# Side-chain replacements in a minibinder against a bacterial restriction endonuclease

Target, a bacterial restriction endonuclease or possibly one domain of it: MEAAETFSHRYGQEVVKARALRDEVLASVSSDEIGMARGHASRINEAIRSRLASSGWALDPRVHTGFNLDVNAIKDRVGLTVQTGNVTRAFYDLLKFQVMHLHDRIDAAVLVVPTHGASRALGSNIANFNRVTKELGLFKHIITVPCWVLGIDEEGGGA

Starting design, a 65-residue minibinder: SREEARERQLRDLKPLIEAFENFDFSPFDDPDQARAEVAPILFLLYAIRRAVARLLREERRRNRQ

In silico complex, binder last:
Amino acid sequence: MEAAETFSHRYGQEVVKARALRDEVLASVSSDEIGMARGHASRINEAIRSRLASSGWALDPRVHTGFNLDVNAIKDRVGLTVQTGNVTRAFYDLLKFQVMHLHDRIDAAVLVVPTHGASRALGSNIANFNRVTKELGLFKHIITVPCWVLGIDEEGGGA
Amino acid sequence: SREEARERQLRDLKPLIEAFENFDFSPFDDPDQARAEVAPILFLLYAIRRAVARLLREERRRNRQ
Repeated sequence: MEAAETFSHRYGQEVVKARALRDEVLASVSSDEIGMARGHASRINEAIRSRLASSGWALDPRVHTGFNLDVNAIKDRVGLTVQTGNVTRAFYDLLKFQVMHLHDRIDAAVLVVPTHGASRALGSNIANFNRVTKELGLFKHIITVPCWVLGIDEEGGGA
Repeated sequence: SREEARERQLRDLKPLIEAFENFDFSPFDDPDQARAEVAPILFLLYAIRRAVARLLREERRRNRQ
């Protein structure tokens, strides 16, 4: 598993880099032991969460006081979520980050999703990189939080 | 400006919120489940609208001083 595609919405990648978080985010999604297949979503999510925790990320921060909603991790005002579920949930994650940004809790977000190819291997109607980047373009005035999108695939998946 | 950006946000939110408010669940195999999946999206869109409206009022107030 590796970040095979990346997209920077409203300078999200540059904010993450300025916080010196770029390399540890990329490392968190890199593994030669985890493949993109049906039934692997939990292993993918747990592996990334474990690596983020080992790098000092706080897990499951609240989106807002009084909301029973979380994103997966936060460090240095950068929120992060791994989304290997249904396509609708990726849009929901973007709205969570937008709420956090409007309440001055984050300066940028990272959204980790499968590539288009990996999403087909993981299941039906799975969130994917191409869909997320299209939605960010369509809703660019609604989703104003700087966001770095990572499309994860099997290592060497582009052969 | 920040004021113009917030005004643009509210204008763009309106048709999106209306689309979710008027969504027809009757063609779905399980309309109650489909409604339960959309409700959290609409909740966050309302939260975003409230936050943007508050920030716009604050920016207008600052711009008058």

The site on the target was largely helical. Phe91, Tyr92, Leu95, Val99 and Leu102 formed a hydrophobic strip, joined by Phe67 and Leu69 from a loop, with polar residues such as Arg89, Lys96 and His103 along the way. Binder helix 2 lay on this strip, chiefly through Ile41, Leu44 and Ile48. Binder helix 1 covered a second patch, made of target Phe139, His141, Ile142 and Thr144.

Nothing here was measured: every structure and every effect on binding is a prediction. Each variant was built on the working design, the best one so far, and compared with it. Replacements always refer to binder residues.

## Arg8Lys + Leu45Val

Arg8Lys + Leu45Val was predicted to diminish binding sharply. Arg8, on helix 1, had lain against target His141 and hydrogen-bonded to it, while Leu45, on helix 2, had touched target Leu95. Lysine keeps the charge but lacks the flat guanidinium group, and valine is shorter than leucine and less suited to a helix. The variant could not be placed reliably, and either change may have been responsible.

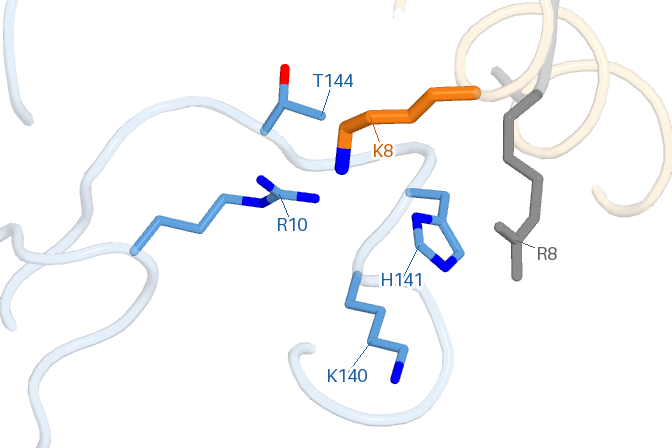
Arg8Lys laid onto the earlier pose, with the old side chain in gray, the new one in orange and target residues, including His141 and Thr144, in blue. These views use one predicted model apiece and draw its polar contacts as dashes; only those that persist from model to model count as bonds in the text.

## Pro40Asp

With Pro40Asp, computed binding went up substantially. Like the proline, Asp40 on helix 2 rested against target Tyr92. Elsewhere, binder Phe20 gained a contact with target Phe91, and binder Gln9 lost its packing against target Thr144, keeping the hydrogen bond. These shifts hardly account for so large a gain, though a carboxylate plausibly suited a site containing target Arg89 and Lys96. This variant became the working design.

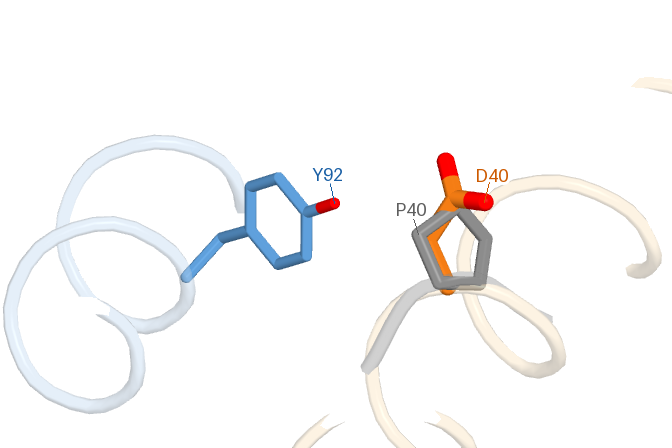
Pro40Asp beside target Tyr92.

## Leu45Phe

Leu45Phe sent computed binding steeply down. The leucine had made an aliphatic contact with target Leu95, and with a rigid ring in its place no dependable complex emerged. Position 45 may need leucine's particular shape more than hydrophobicity as such, so Leu45 stayed.

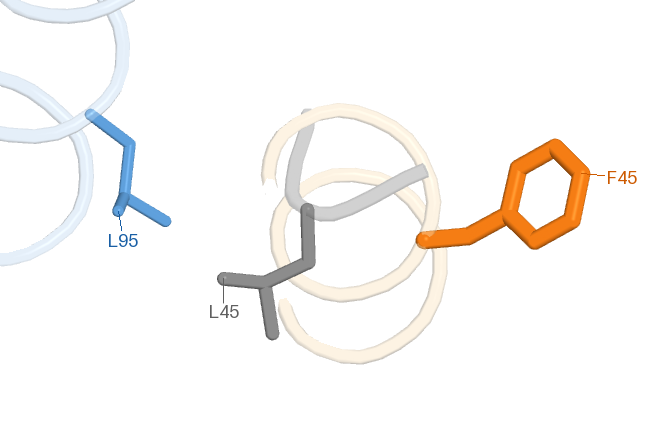
Leu45Phe laid onto the earlier pose, next to target Leu95.

## Leu13Tyr

A large drop in predicted binding followed Leu13Tyr. Leu13 had been one of the helix 1 residues gathered around target Ile142. Tyrosine brings a longer, flatter side chain and a hydroxyl that needs a partner, probably a poor match for that aliphatic spot. The binder's position became uncertain, and the leucine was kept.

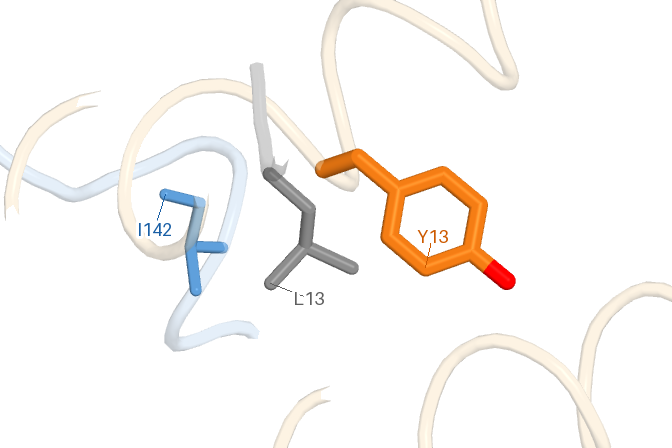
Leu13Tyr superposed on the earlier pose, with target Ile142.

## Phe43Leu + Leu44Trp

Together, Phe43Leu + Leu44Trp were predicted to diminish binding greatly. Phe43 had covered the target's loop residues Phe67 and Leu69, and Leu44 had sat among target Leu69, Tyr92, Leu95 and Lys96. The pair removed an aromatic partner for Phe67 and put a bulky indole in an enclosed position. Either could explain the lack of a trustworthy pose.

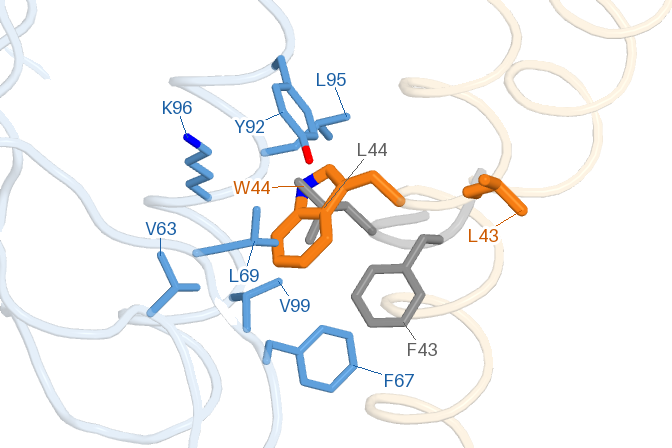
Phe43Leu + Leu44Trp among target Phe67, Leu69, Tyr92, Leu95 and Lys96.

## Ile41Asp + Leu45Arg

Computed binding fell heavily for Ile41Asp + Leu45Arg, which had no convincing placement. Ile41 had contacted target Phe91, and Leu45 target Leu95. Both replacements set charges against the hydrophobic strip, where shedding their water would presumably have been costly, but their separate shares are unknown.

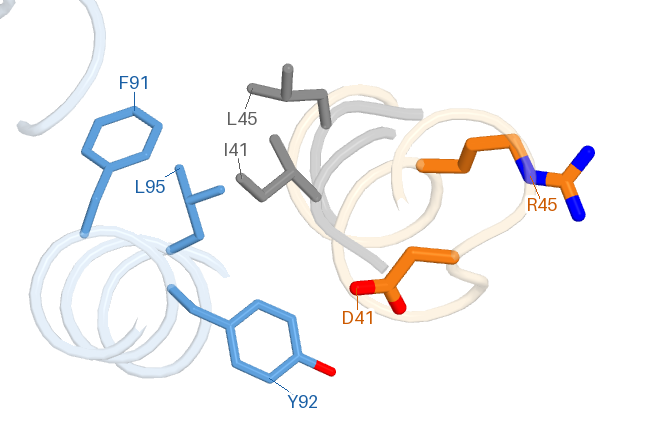
Ile41Asp + Leu45Arg on the earlier pose, facing target Phe91, Tyr92 and Leu95.

## Asp40Ala

Asp40Ala was predicted to diminish binding by a wide margin. Trimming the side chain beside target Tyr92 to a methyl group left the docking unresolved. This was informative because alanine is an excellent helix former: had aspartate helped merely by removing a proline, alanine should have served too. The carboxylate itself seemed to matter, and Asp40 remained.

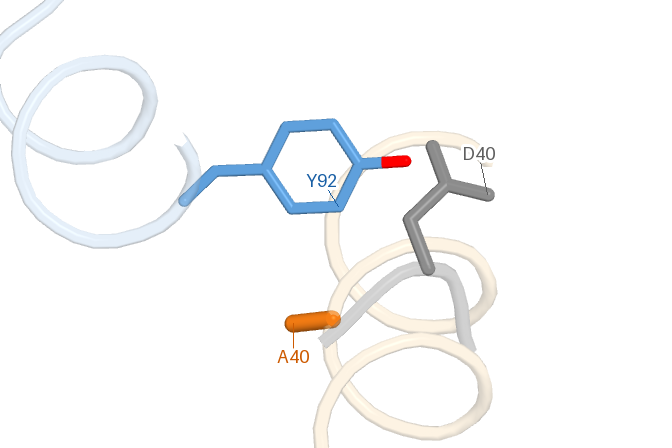
Asp40Ala overlaid on the earlier pose, near target Tyr92.

## Leu44Phe

For Leu44Phe, computed binding went far down. Here position 44 changed alone, and no reliable arrangement replaced the leucine's fit between target Leu69, Tyr92, Leu95 and Lys96. As with the earlier tryptophan, the likely problem was a broad aromatic side chain in a space suited to a branched aliphatic one.

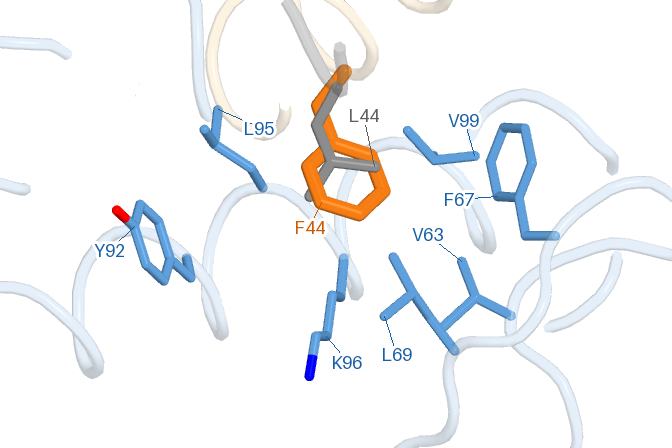
Leu44Phe surrounded by target Phe67, Leu69, Tyr92, Leu95, Lys96 and Val99.

## Leu55Phe

Leu55Phe lowered predicted binding drastically and left the binding mode in doubt. Leu55, far along helix 2, had only grazed target Leu102. So marginal a contact does not explain the size of the loss. The working design kept its leucine.

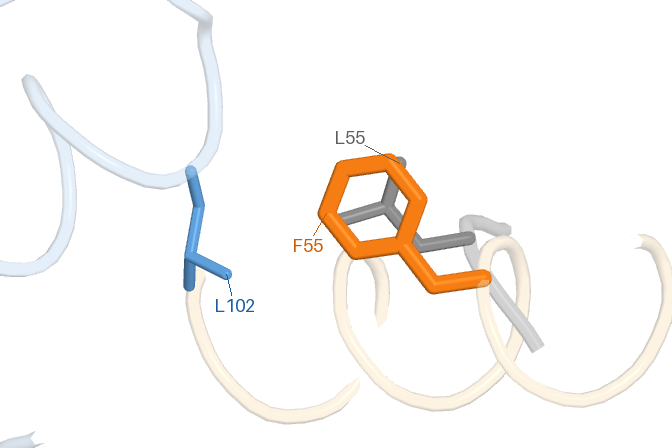
Leu55Phe near target Leu102.

## Asp40Trp + Leu44Trp

The combination Asp40Trp + Leu44Trp was predicted to diminish binding severely. These positions lie a helical turn apart, and both had touched target Tyr92, with Leu44 also reaching Leu69, Leu95 and Lys96. No credible complex was found. Losing the carboxylate and enlarging residue 44 had each been unfavorable alone, so both may have contributed.

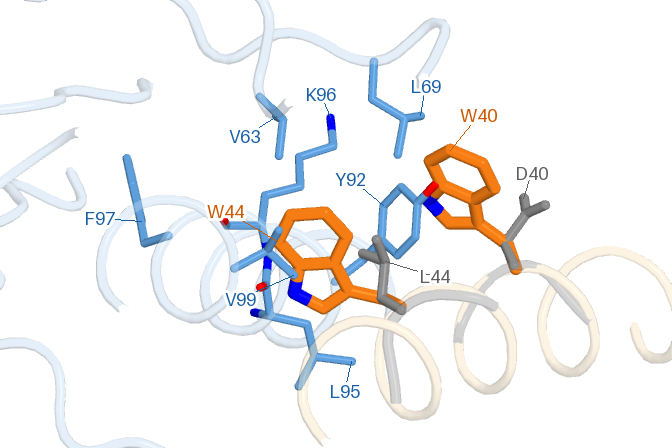
Asp40Trp + Leu44Trp mapped onto the earlier pose, with target Leu69, Tyr92, Leu95 and Lys96.

## Gln9Asn + Phe43Met

Computed binding dropped a long way with Gln9Asn + Phe43Met. Gln9 had hydrogen-bonded to target Thr144, and asparagine offers the same amide with less reach. Methionine is hydrophobic but lacks the ring that Phe43 had presented to target Phe67 and Leu69. Both changes look conservative, yet the pose became unreliable, and neither could be singled out.

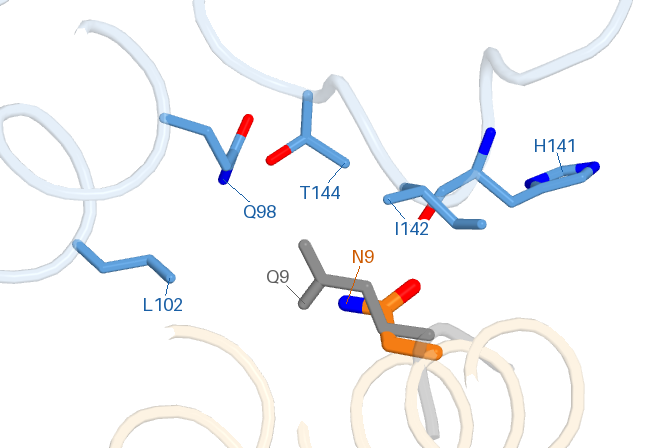
Gln9Asn with target His141, Ile142 and Thr144.

## Asp12Pro + Leu16Ile

Asp12Pro + Leu16Ile brought a major fall in predicted binding, with no well-defined docking. Asp12 had leaned on target Ile142, and Leu16 on Phe139 and Ile142. A proline within helix 1 removes a backbone hydrogen bond and may kink it, making it the likelier cause, although the isoleucine was not tested separately.

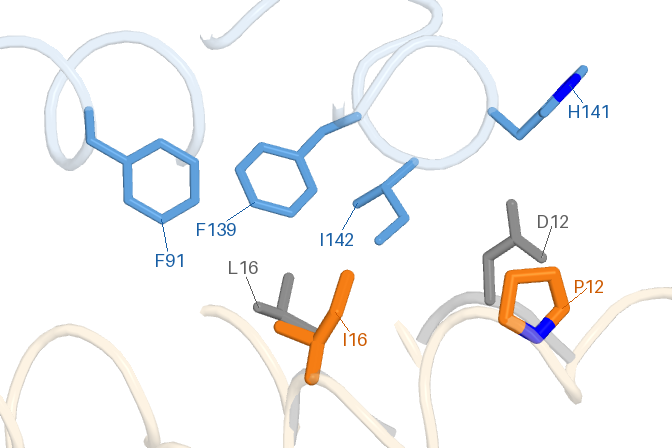
Asp12Pro + Leu16Ile placed on the earlier pose, by target Phe139, His141 and Ile142.

## Arg6Asp + Leu13Tyr

Arg6Asp + Leu13Tyr also took computed binding far below that of the working design. Arg6 had merely brushed target Leu102, whereas Leu13 had rested on target Ile142. The tyrosine had already unsettled the complex on its own, so the same result here said little about the charge reversal at position 6, beyond its failure to compensate.

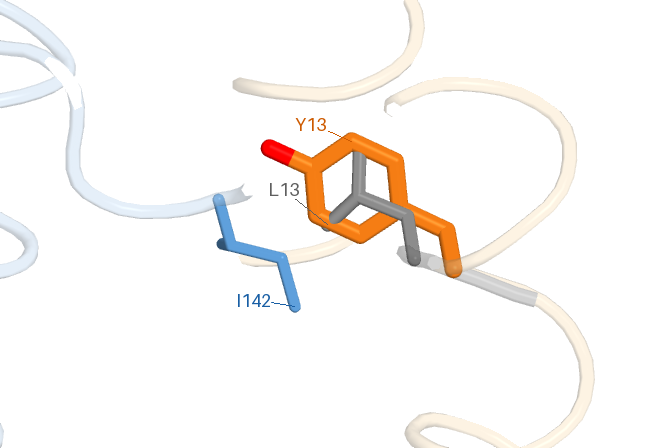
Leu13Tyr from this variant, set onto the earlier pose beside target Ile142.

## Ile41Glu + Phe43Tyr

Ile41Glu + Phe43Tyr was predicted to diminish binding, clearly but less drastically. The binder still docked. Glu41 touched target Tyr92 and Leu95 instead of Phe91, and Tyr43 held on to target Phe67 but lost Leu69. Glutamate's methylene groups could perhaps supply some nonpolar contact, and tyrosine preserved the ring, but the added polarity apparently suited this surface less well. Neither replacement was adopted.

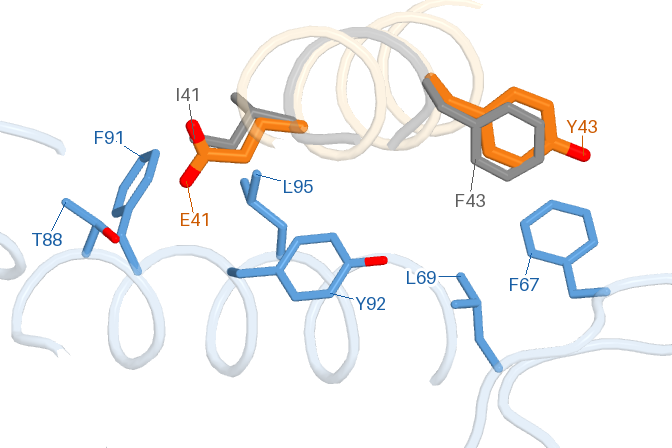
Ile41Glu + Phe43Tyr with target Phe67, Leu69, Phe91, Tyr92 and Leu95.

## Leu16Thr + Ala51Ser

Leu16Thr + Ala51Ser was predicted to boost binding. The smaller Thr16 retained leucine's contacts with target Phe139 and Ile142. Ser51 stayed against target Leu102, as the alanine had, and its hydroxyl added a hydrogen bond to target His103. On helix 1, Gln9 again lay against target Thr144, and Asp12 gained a contact with target His141.

The new hydrogen bond is an attractive explanation, but a smaller residue at 16 might equally have let helix 1 settle closer. Both replacements entered the working design, in which Asp40 also formed a salt bridge with target Arg89.

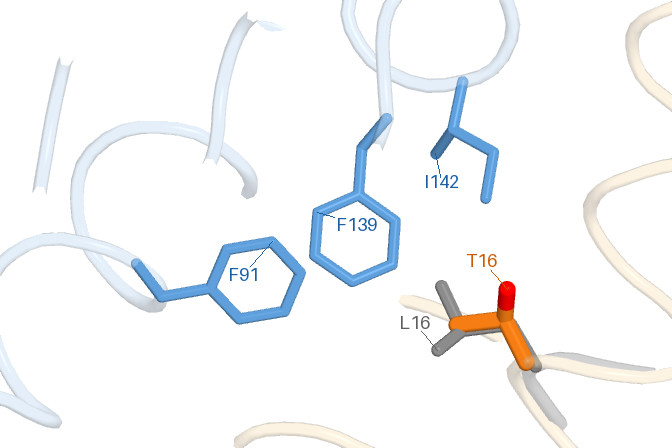
Leu16Thr near target Phe91, Phe139 and Ile142.

## Gln9His + Leu55Phe

With Gln9His + Leu55Phe, computed binding went down. His9 hydrogen-bonded to the backbone of target Ile142, giving up the glutamine's bond and packing with Thr144. Phe55 made fuller contact with target Leu102 than the leucine had. Binder Glu37 gained a contact with target Thr88, while binder Asp12 lost Ile142.

Phe55 could evidently be accommodated in this setting, so its earlier result was probably not a simple clash. The loss might have come from the rearrangement of helix 1, but the effects were not separable, and the pair was dropped.

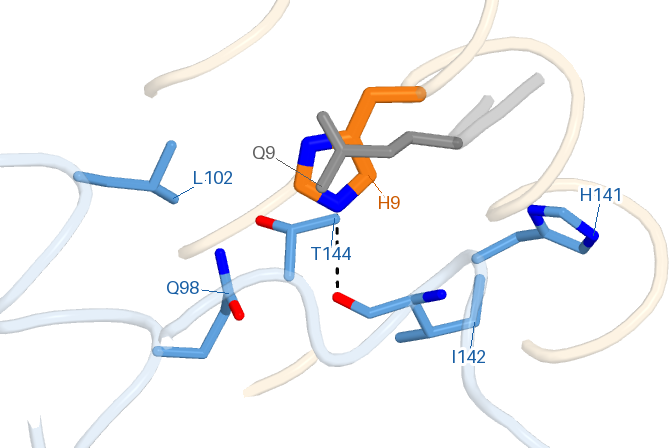
Gln9His beside target His141, Ile142 and Thr144.

## Asp40Tyr + Ile41Leu

Predicted binding declined steeply for Asp40Tyr + Ile41Leu, and the model gave no firm placement. Tyrosine could not reproduce the salt bridge from Asp40 to target Arg89, whatever it might offer Tyr92. Leucine also moved the branch point of a side chain that had met target Phe91 and Leu95. The alanine result pointed toward the lost carboxylate, without clearing Leu41.

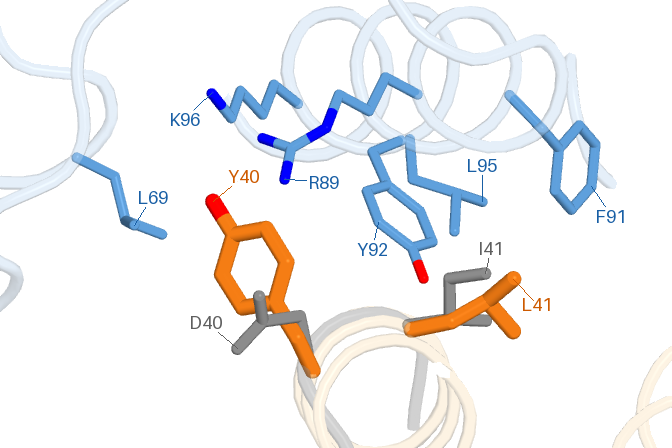
Asp40Tyr + Ile41Leu with target Arg89, Phe91, Tyr92 and Leu95.

## Asp12Ala + Phe20Val

Asp12Ala + Phe20Val was predicted to diminish binding strongly. Asp12 had contacted target His141 and Ile142, and Phe20 had supplied an aromatic partner for target Phe91. Both replacements shortened side chains on helix 1, presumably leaving gaps, and the complex could no longer be modelled with confidence. Which mattered more remained open.

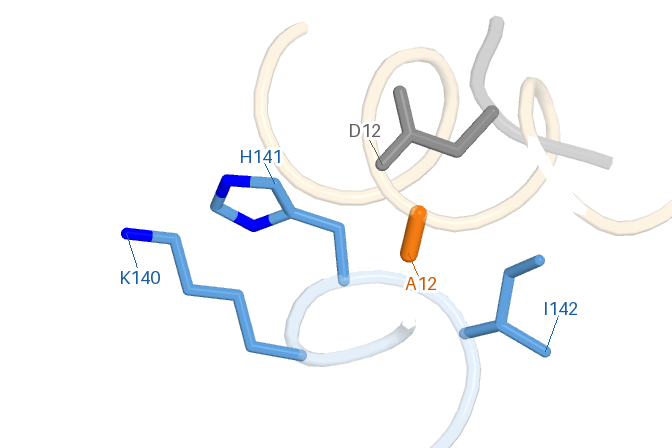
Asp12Ala transferred onto the earlier pose, near target Lys140, His141 and Ile142.

## The final design

The best design overall carried Pro40Asp + Leu16Thr + Ala51Ser. Its interface was modelled with confidence, and its predicted binding was far better than that of the starting design.

Final sequence: SREEARERQLRDLKPTIEAFENFDFSPFDDPDQARAEVADILFLLYAIRRSVARLLREERRRNRQ

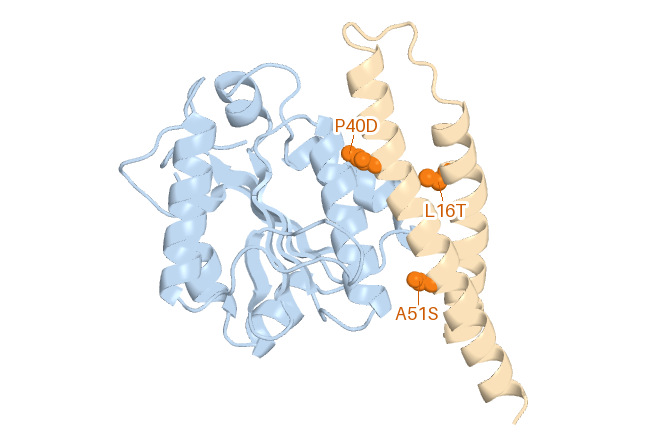
The whole final complex, with the target in pale blue, the binder in pale orange and the side chains that differ from the start as orange spheres.

## What this target wants from a binder

The predictions favor an aliphatic face on helix 2. Binder Leu44 sat at its center, between the target's Phe67 and Leu69 loop and Tyr92, Leu95 and Lys96. Ile41 covered target Phe91 and Leu95, Leu45 met Leu95, and Phe43 gave Phe67 an aromatic partner. Ile48 and Val52 continued this face toward target Leu102, though they were never varied.

At the ends of that face, the predictions favor small polar side chains with a partner in reach. The best-supported case is aspartate at 40, beside target Arg89 and Tyr92. Serine at 51, bonded to target His103, was favored only in combination with Thr16.

On helix 1, the favored arrangement surrounded target Ile142 with Asp12, Leu13 and Thr16, with Arg8 against His141, Gln9 bonded to Thr144 and Phe20 against Phe91. Of these, only Leu13 was tested alone.

The predictions argue against aromatic replacements for the leucines at 13, 44, 45 and 55, and against giving up the carboxylate at 40. Less certainly, since the evidence came from pairs, they disfavor charges at 41 and 45, proline within helix 1, and loss of the rings at 20 and 43. On this surface, matching shape and well-placed polar groups appeared to count for more than added hydrophobic bulk.